# A nanobody against a cold-shock protein

The starting design was a nanobody of 125 residues that lay across the β-strands and adjoining loops of a cold-shock protein from Alphaproteobacteria. All structures and outcomes described here were predicted by computation, and none was tested experimentally.

Target sequence: MAMGIVKWFNSTKGYGFIRPEDGGPDVFVHIGAVERAGYTTLEEGARVSYQLKAGRSGKMSAEDLRVG

Starting nanobody: EVQLLESGGGEVQPGGSLRLSCAASGFTFSTYYMSWYRQAPGKQREWVSTITHVGITFYAESVKGRFTISRDNAKNTLYLQMSSLRAEDTAVYYCAKHVYNYSSPDYYDGDGIYWGQGTLVTVKP

Residues are numbered sequentially along each chain, not by an antibody scheme. The nanobody's Tyr33 (CDR1), Thr50 and Phe58 (both CDR2) gathered on a nonpolar patch around the target's Met60, while its His53 met the loop bearing the target's Asp22. Framework residues Tyr37 and Trp47 engaged the target around Ser57. The long CDR3 covered an aromatic surface made of the target's Trp8, Tyr15, Phe17 and Phe28. This design served as the first lead.

## 1. Asparagine in place of Ser104

Ser104, in CDR3, only grazed the target's Trp8. With asparagine there, predicted binding was preserved, and the starting design remained the current lead. Asn104 made no lasting contact, which suggested that neither small polar side chain contributed much.

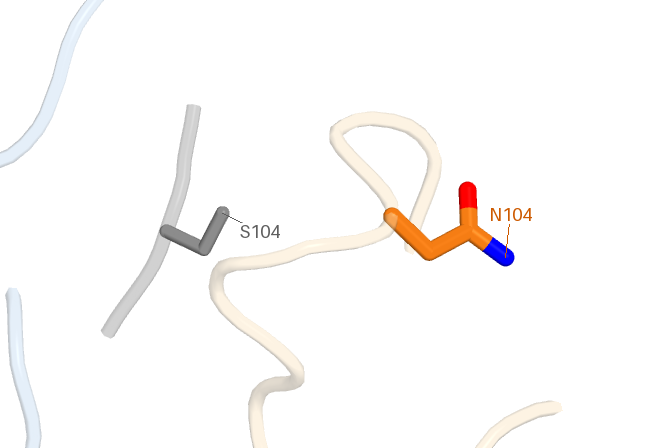
Asparagine (orange) in place of Ser104 (gray), with the old binder laid onto the new pose; target residues, otherwise blue, are too distant to be drawn. These views use one predicted model apiece and draw its polar contacts as dashes; the text follows the consensus of the predictions, so the two can differ.

## 2. Valine in place of Tyr108

Tyr108 of CDR3 rested against the target's Tyr15, Phe17 and Phe28 and hydrogen-bonded to its Lys59. In the valine variant, the modelled association was about as strong as in the current lead, which was retained.

Val108 had no stable contact, but the nanobody's Tyr107 gained a backbone hydrogen bond to the target's Tyr15, and its Asp109 formed a salt bridge with the target's Lys59. These neighbours may have compensated for the missing ring.

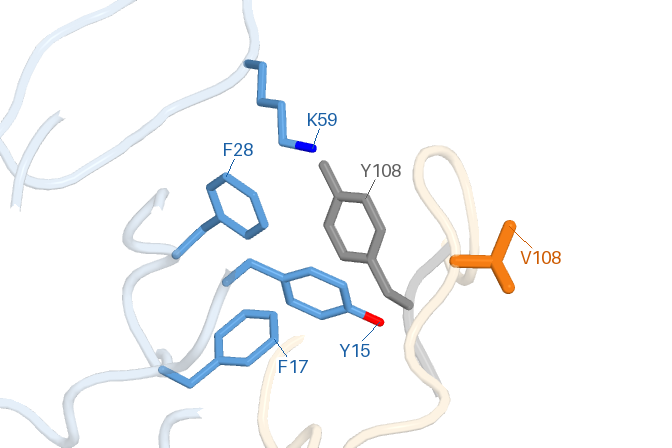
Valine in place of Tyr108, with the target's Tyr15, Phe17, Phe28 and Lys59.

## 3. Asparagine in place of His53

His53 of CDR2 hydrogen-bonded to the target's Asp22 and lay against its Gly24 and Pro25. Asparagine was modelled here and appeared to leave binding unaffected, so the lead stood. Asn53 merely brushed the target's Asp22, Gly23 and Gly24. A neutral polar side chain apparently sufficed, even without the hydrogen bond.

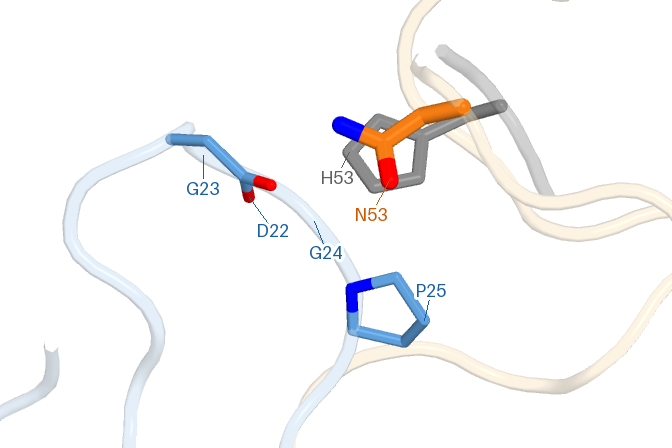
Asparagine in place of His53, with the target's Asp22, Gly23, Gly24 and Pro25.

## 4. Methionine in place of Phe58

Phe58 of CDR2 sat on the target's Leu52, Ala54 and Met60. The substitution was predicted to be a large setback and was discarded. The nanobody could no longer be placed reliably on the target. Methionine is nonpolar, but its flexible chain probably covered this patch less well than a broad, rigid, hydrophobic ring.

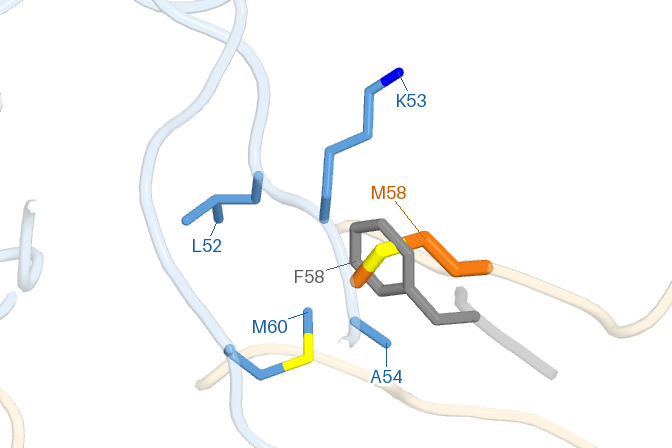
Methionine in place of Phe58, with the target's Leu52, Lys53, Ala54 and Met60.

## 5. Tryptophan in place of Pro105

Pro105 of CDR3 leaned on the target's Trp8 and shared a backbone hydrogen bond with its Tyr15. Tryptophan was expected to make the nanobody neither tighter nor looser, and the lead was unchanged. Trp105 found no steady partner on the target. The contacts did not explain why losing the proline's interactions cost so little.

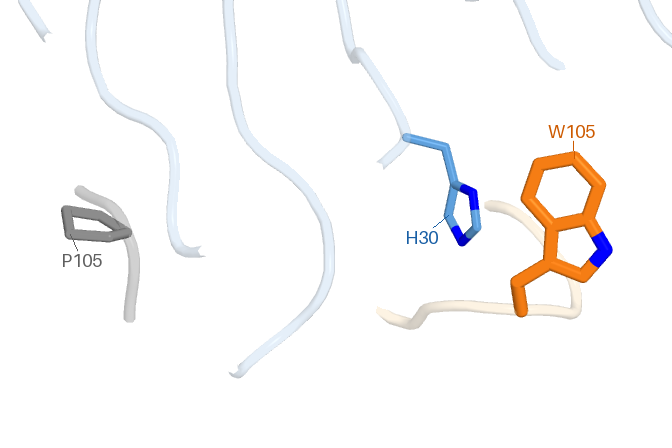
Tryptophan in place of Pro105, with the target's His30 and the old binder laid onto the new pose.

## 6. Histidine in place of Phe58

This design put an imidazole where the phenyl ring of CDR2 met the target's Leu52, Ala54 and Met60. Its essential effect was to weaken the predicted interaction greatly, and phenylalanine stayed.

No dependable binding arrangement emerged. Histidine is aromatic but smaller and more polar than phenylalanine. Taken with the methionine result, this suggested that the patch needed both a flat ring and a hydrophobic surface.

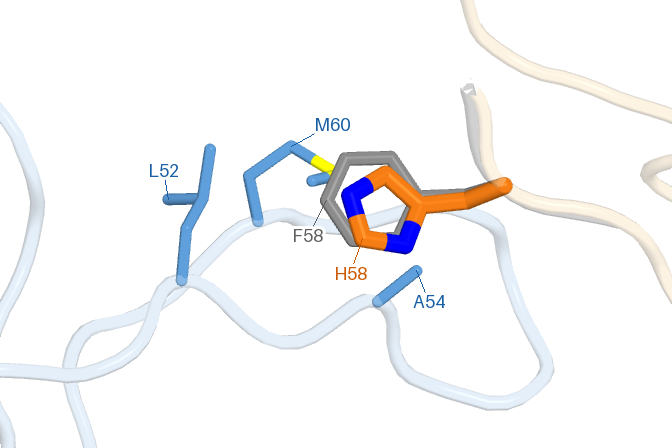
Histidine in place of Phe58, laid onto the earlier design's pose, with the target's Leu52, Ala54 and Met60.

## 7. Methionine in place of Tyr33

Tyr33 of CDR1 was packed against the target's Pro25, Leu52 and Met60. With methionine there, predicted binding was sharply diminished, and the design was set aside. Its position on the target was too uncertain for contacts to be assigned. The tyrosine ring had probably spanned the gap between loop and strand residues in a way that a slender chain could not.

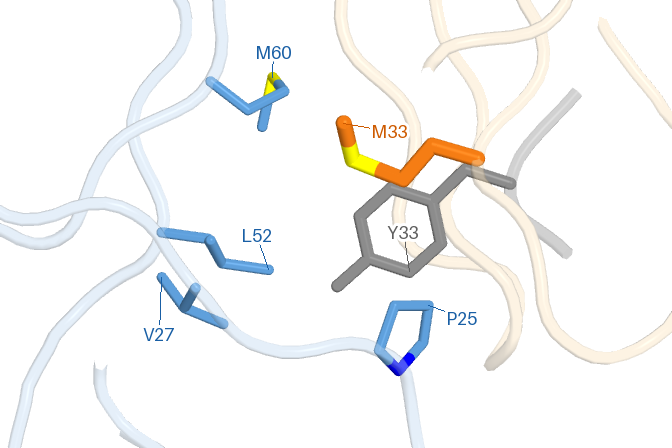
Methionine in place of Tyr33, with the target's Pro25, Val27, Leu52 and Met60.

## 8. Phenylalanine in place of Thr52

The nanobody's Thr52, in CDR2, made only glancing contact with the target's Leu52. In the phenylalanine variant, computed binding was weaker than in the current lead, so threonine was kept. The complex had no well-defined geometry. Although a nonpolar patch lay nearby, a bulky ring may have crowded the residues already covering it.

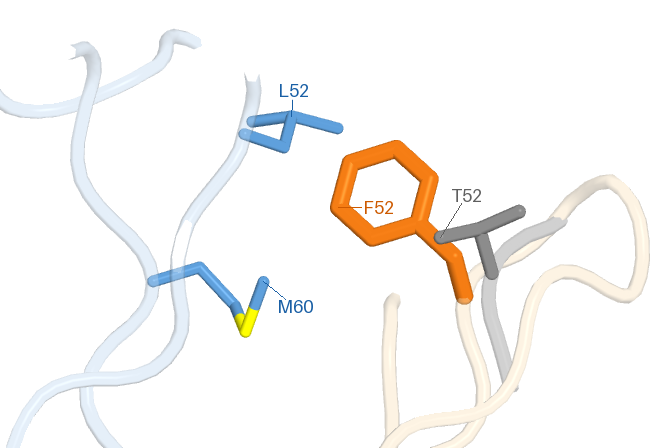
Phenylalanine in place of Thr52, with the target's Leu52 and Met60.

## 9. Glutamine in place of His98

His98, near the base of CDR3, had no persistent contact with the target. Glutamine was modelled here and appeared to enhance binding. This design became the current lead, and Gln98 was carried forward.

The new side chain just reached the target's Gly58, too faint a contact to explain the gain. The flexible amide may have fitted the base of the loop better than the ring had.

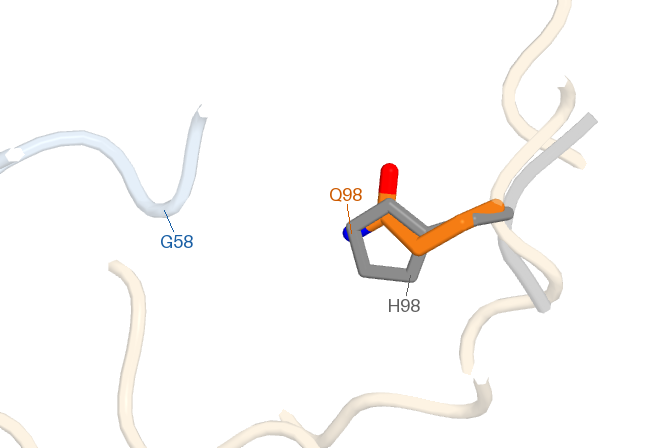
Glutamine in place of His98, with the target's Gly58.

## 10. Valine in place of Tyr33

Here a short, branched side chain replaced the CDR1 ring that lay on the target's Pro25, Leu52 and Met60. The prediction was a severe setback, and the lead kept its tyrosine. No convincing orientation on the target was found. Since neither valine nor methionine could stand in, hydrophobicity alone seemed insufficient without the ring's reach and shape.

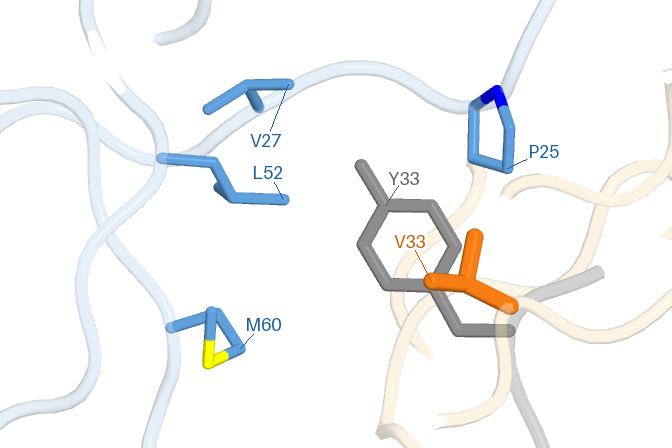
Valine in place of Tyr33, with the target's Pro25, Val27, Leu52 and Met60.

## 11. Glutamate in place of Tyr100

Tyr100 of CDR3 lightly touched the target's Asp26, Lys59 and Met60. Glutamate gave a nanobody predicted to be neither tighter nor looser than the current lead, and it was not adopted. Glu100 skimmed the target's Pro25 and Asp26 and formed no salt bridge with its Lys59. The position was probably engaged too loosely for the charge to matter.

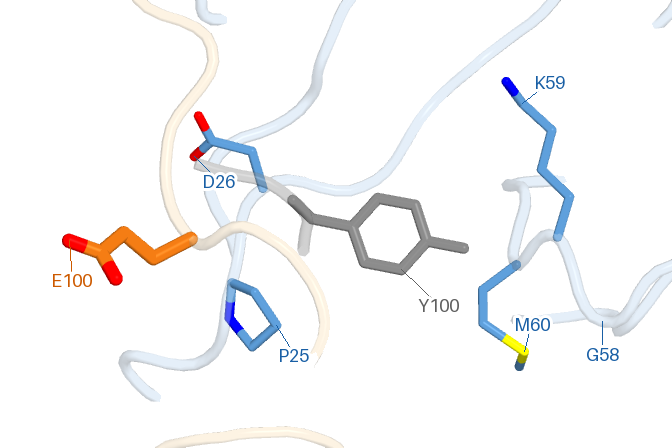
Glutamate in place of Tyr100, with the target's Pro25, Asp26, Lys59 and Met60.

## 12. Phenylalanine in place of Tyr100

This substitution removed only the hydroxyl of the tyrosine that bordered the target's Asp26, Lys59 and Met60. The main finding was that it left the computed interaction alone, and tyrosine was retained. Phe100 settled against the target's Pro25. In this lead, neither the hydroxyl nor, judging from glutamate, the ring seemed necessary.

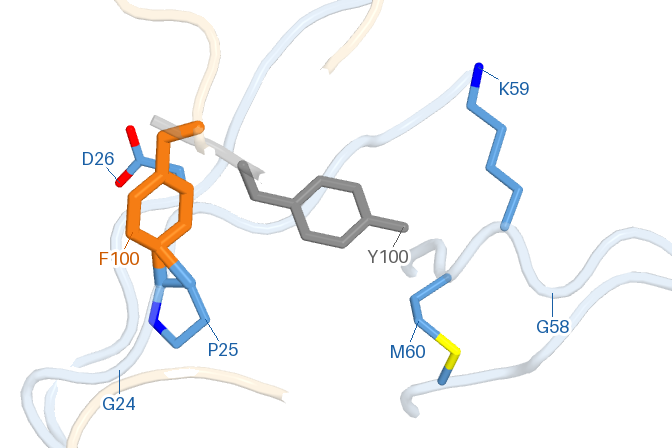
Phenylalanine in place of Tyr100, with the target's Pro25, Asp26, Lys59 and Met60.

## 13. Valine in place of Thr31

Thr31 of CDR1 was in marginal contact with the target's Pro25. In the valine mutant, modelled binding was preserved, and the lead did not change. Val31 touched the same proline just as lightly, as might be expected when side chains of similar shape are exchanged at the rim of an interface.

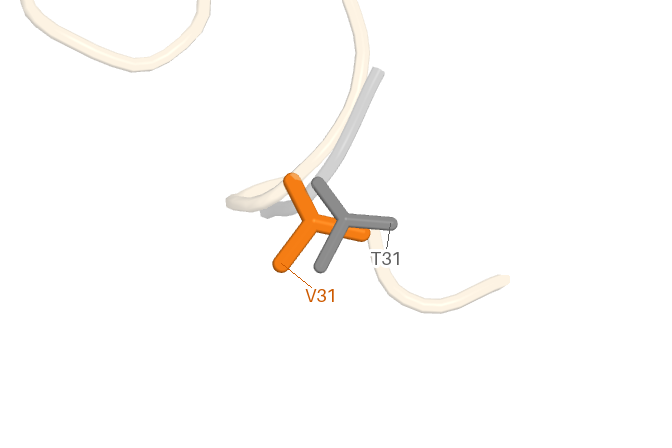
Valine in place of Thr31, with no target residue near enough to be drawn.

## 14. Asparagine in place of His53, alongside Gln98

In the current lead, His53 hydrogen-bonded to the target's Asp22 and pressed against that residue, Gly24 and Pro25. The asparagine variant was predicted to bind about as strongly, and histidine stayed.

Asn53 only skirted the target loop from Asp22 to Pro25, while the nanobody's Val54 came to rest on the target's Asp22. That contact may have offset part of the loss, though asparagine had earlier been tolerated without it.

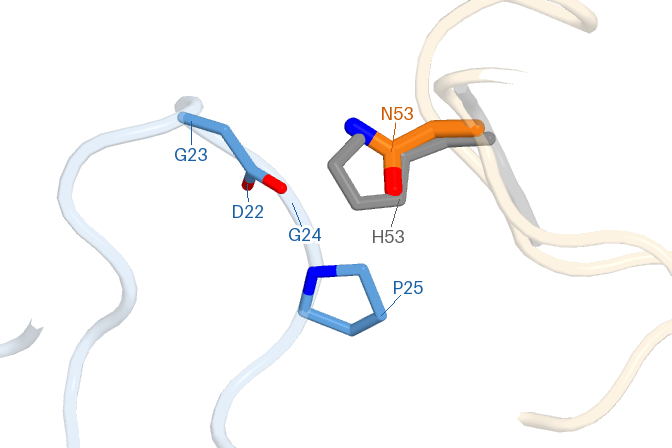
Asparagine in place of His53, beside the target's Asp22, Gly23, Gly24 and Pro25.

## 15. Aspartate in place of His53

This design put a carboxylate where histidine met the target's Asp22, Gly24 and Pro25. As modelled, it appeared to impair binding severely, and it was dropped. The nanobody had no trustworthy placement. Aspartate is almost identical in shape to the tolerated asparagine, so repulsion from the target's Asp22 was the likeliest cause.

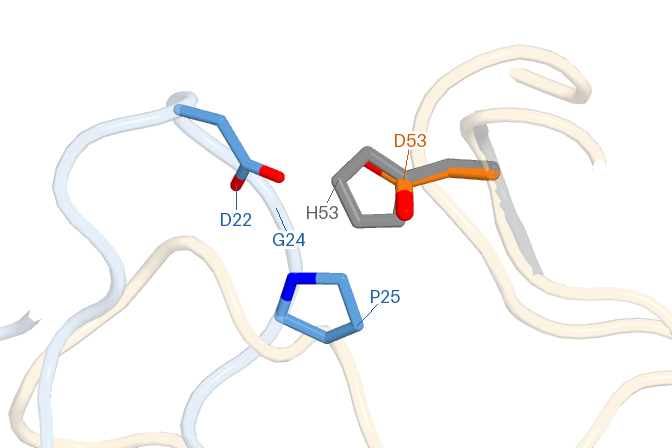
Aspartate in place of His53, laid onto the earlier design's pose, with the target's Asp22, Gly24 and Pro25.

## 16. Methionine in place of His53

A thioether chain replaced the imidazole that hydrogen-bonded to the target's Asp22 and lay along its loop. This was computed to be a major setback, and the lead was kept. The mode of binding was left unresolved. Methionine is uncharged, so avoiding repulsion was apparently not enough: the loop's carboxylate and backbone seemed to prefer a compact polar neighbour.

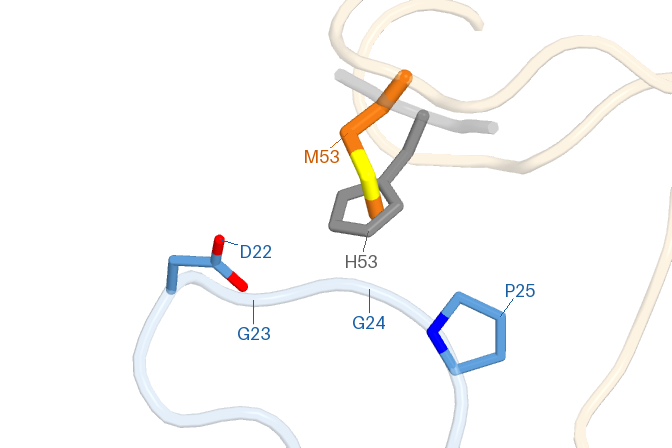
Methionine in place of His53, with the target's Asp22, Gly23, Gly24 and Pro25.

## 17. Tyrosine in place of Asn101

Asn101 of CDR3 made no sustained contact with the target. Tyrosine was predicted to make the nanobody a far tighter binder. The design, carrying both Gln98 and Tyr101, became the current lead.

Tyr101 had no sustained contact either, but its neighbours gained some. The nanobody's Tyr100 now lay against the target's Phe28, and its Tyr102 hydrogen-bonded to the target's Asp26. The benefit was probably indirect, with the new ring favoring a loop shape that presented the flanking tyrosines to the target.

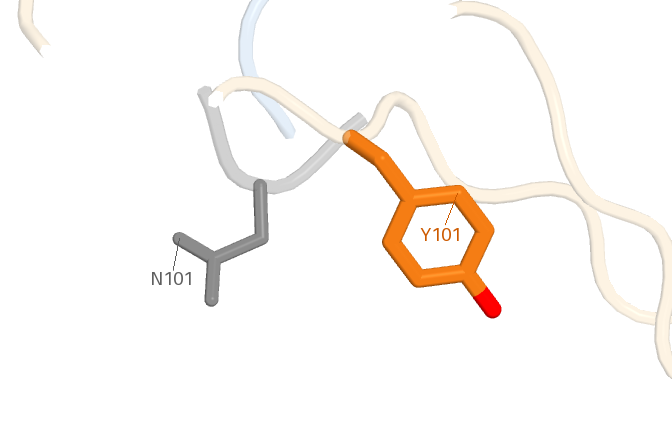
Tyrosine in place of Asn101, with the old binder laid onto the new pose and no target residue near enough to be drawn.

## 18. Glycine in place of Asp106

Asp106 of CDR3 had formed a salt bridge with the target's Lys13 at the start, but in the current lead it only grazed that lysine and the target's Trp8 and Asn10. The chief consequence of glycine was a weaker predicted interaction, and aspartate was retained.

Gly106 brushed the same residues and the target's Tyr15. Farther along the loop, the nanobody's Tyr100 lost its packing against the target's Phe28, and its Tyr102 lost the hydrogen bond to the target's Asp26. Glycine's backbone freedom may have loosened the conformation that supported them.

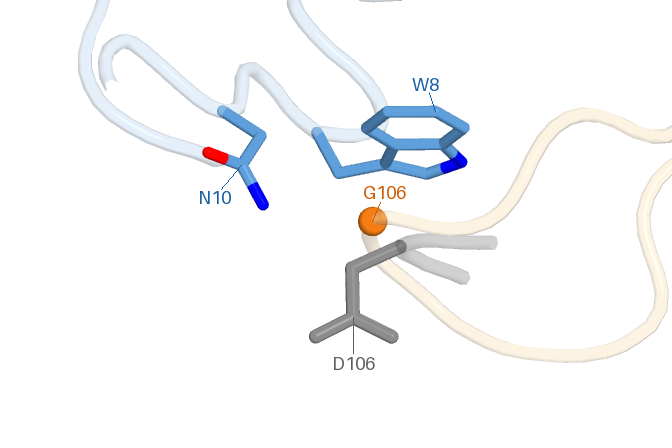
Glycine in place of Asp106, with the target's Trp8 and Asn10.

## The final design and what the target favors

The best design overall was design 17, with glutamine in place of His98 and tyrosine in place of Asn101. It was predicted to bind far better than the starting nanobody, although confidence in its interface was only moderate.

Final nanobody: EVQLLESGGGEVQPGGSLRLSCAASGFTFSTYYMSWYRQAPGKQREWVSTITHVGITFYAESVKGRFTISRDNAKNTLYLQMSSLRAEDTAVYYCAKQVYYYSSPDYYDGDGIYWGQGTLVTVKP

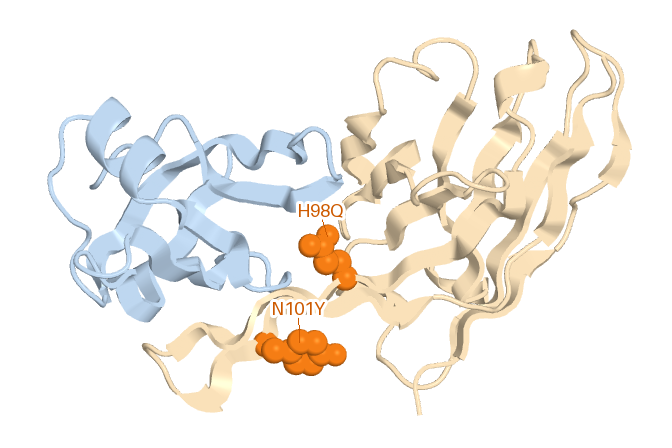
The whole final complex, with the target in pale blue, the binder in pale orange and the side chains that differ from the start as orange spheres.

The predictions favored large aromatic rings over the target's Leu52 and Met60. The nanobody's Tyr33 and Phe58 supplied them, and every replacement tried was very costly. Beside the target's Asp22, binder position 53 was best served by a polar side chain without negative charge, either histidine or asparagine. The binder's Tyr37, Trp47 and Thr50 kept their contacts in the final design, but their importance was not tested.

On the target's aromatic surface, the predictions favored a CDR3 with glutamine at 98, tyrosine at 101 and aspartate at 106, probably because these residues shaped the loop. In the final complex, the binder's Tyr100 lay on the target's Phe17 and Phe28 and hydrogen-bonded to its Met60 backbone. The binder's Tyr102 packed against the target's Lys7, Trp8 and Phe17, with hydrogen bonds to Lys7 and Asp26, and the binder's Asp111 formed a salt bridge with the target's Lys59. Binder residues Tyr100, Pro105 and Tyr108 had each tolerated substitution in earlier leads, so a visible contact was not always an essential one.

The changes to avoid, according to the predictions, were aliphatic side chains at binder position 33, methionine or histidine at 58, a bulky ring at 52, an acidic or long nonpolar residue at 53, and glycine at 106. What they favored was keeping the aromatic anchors intact while adjusting CDR3 residues that scarcely met the target themselves.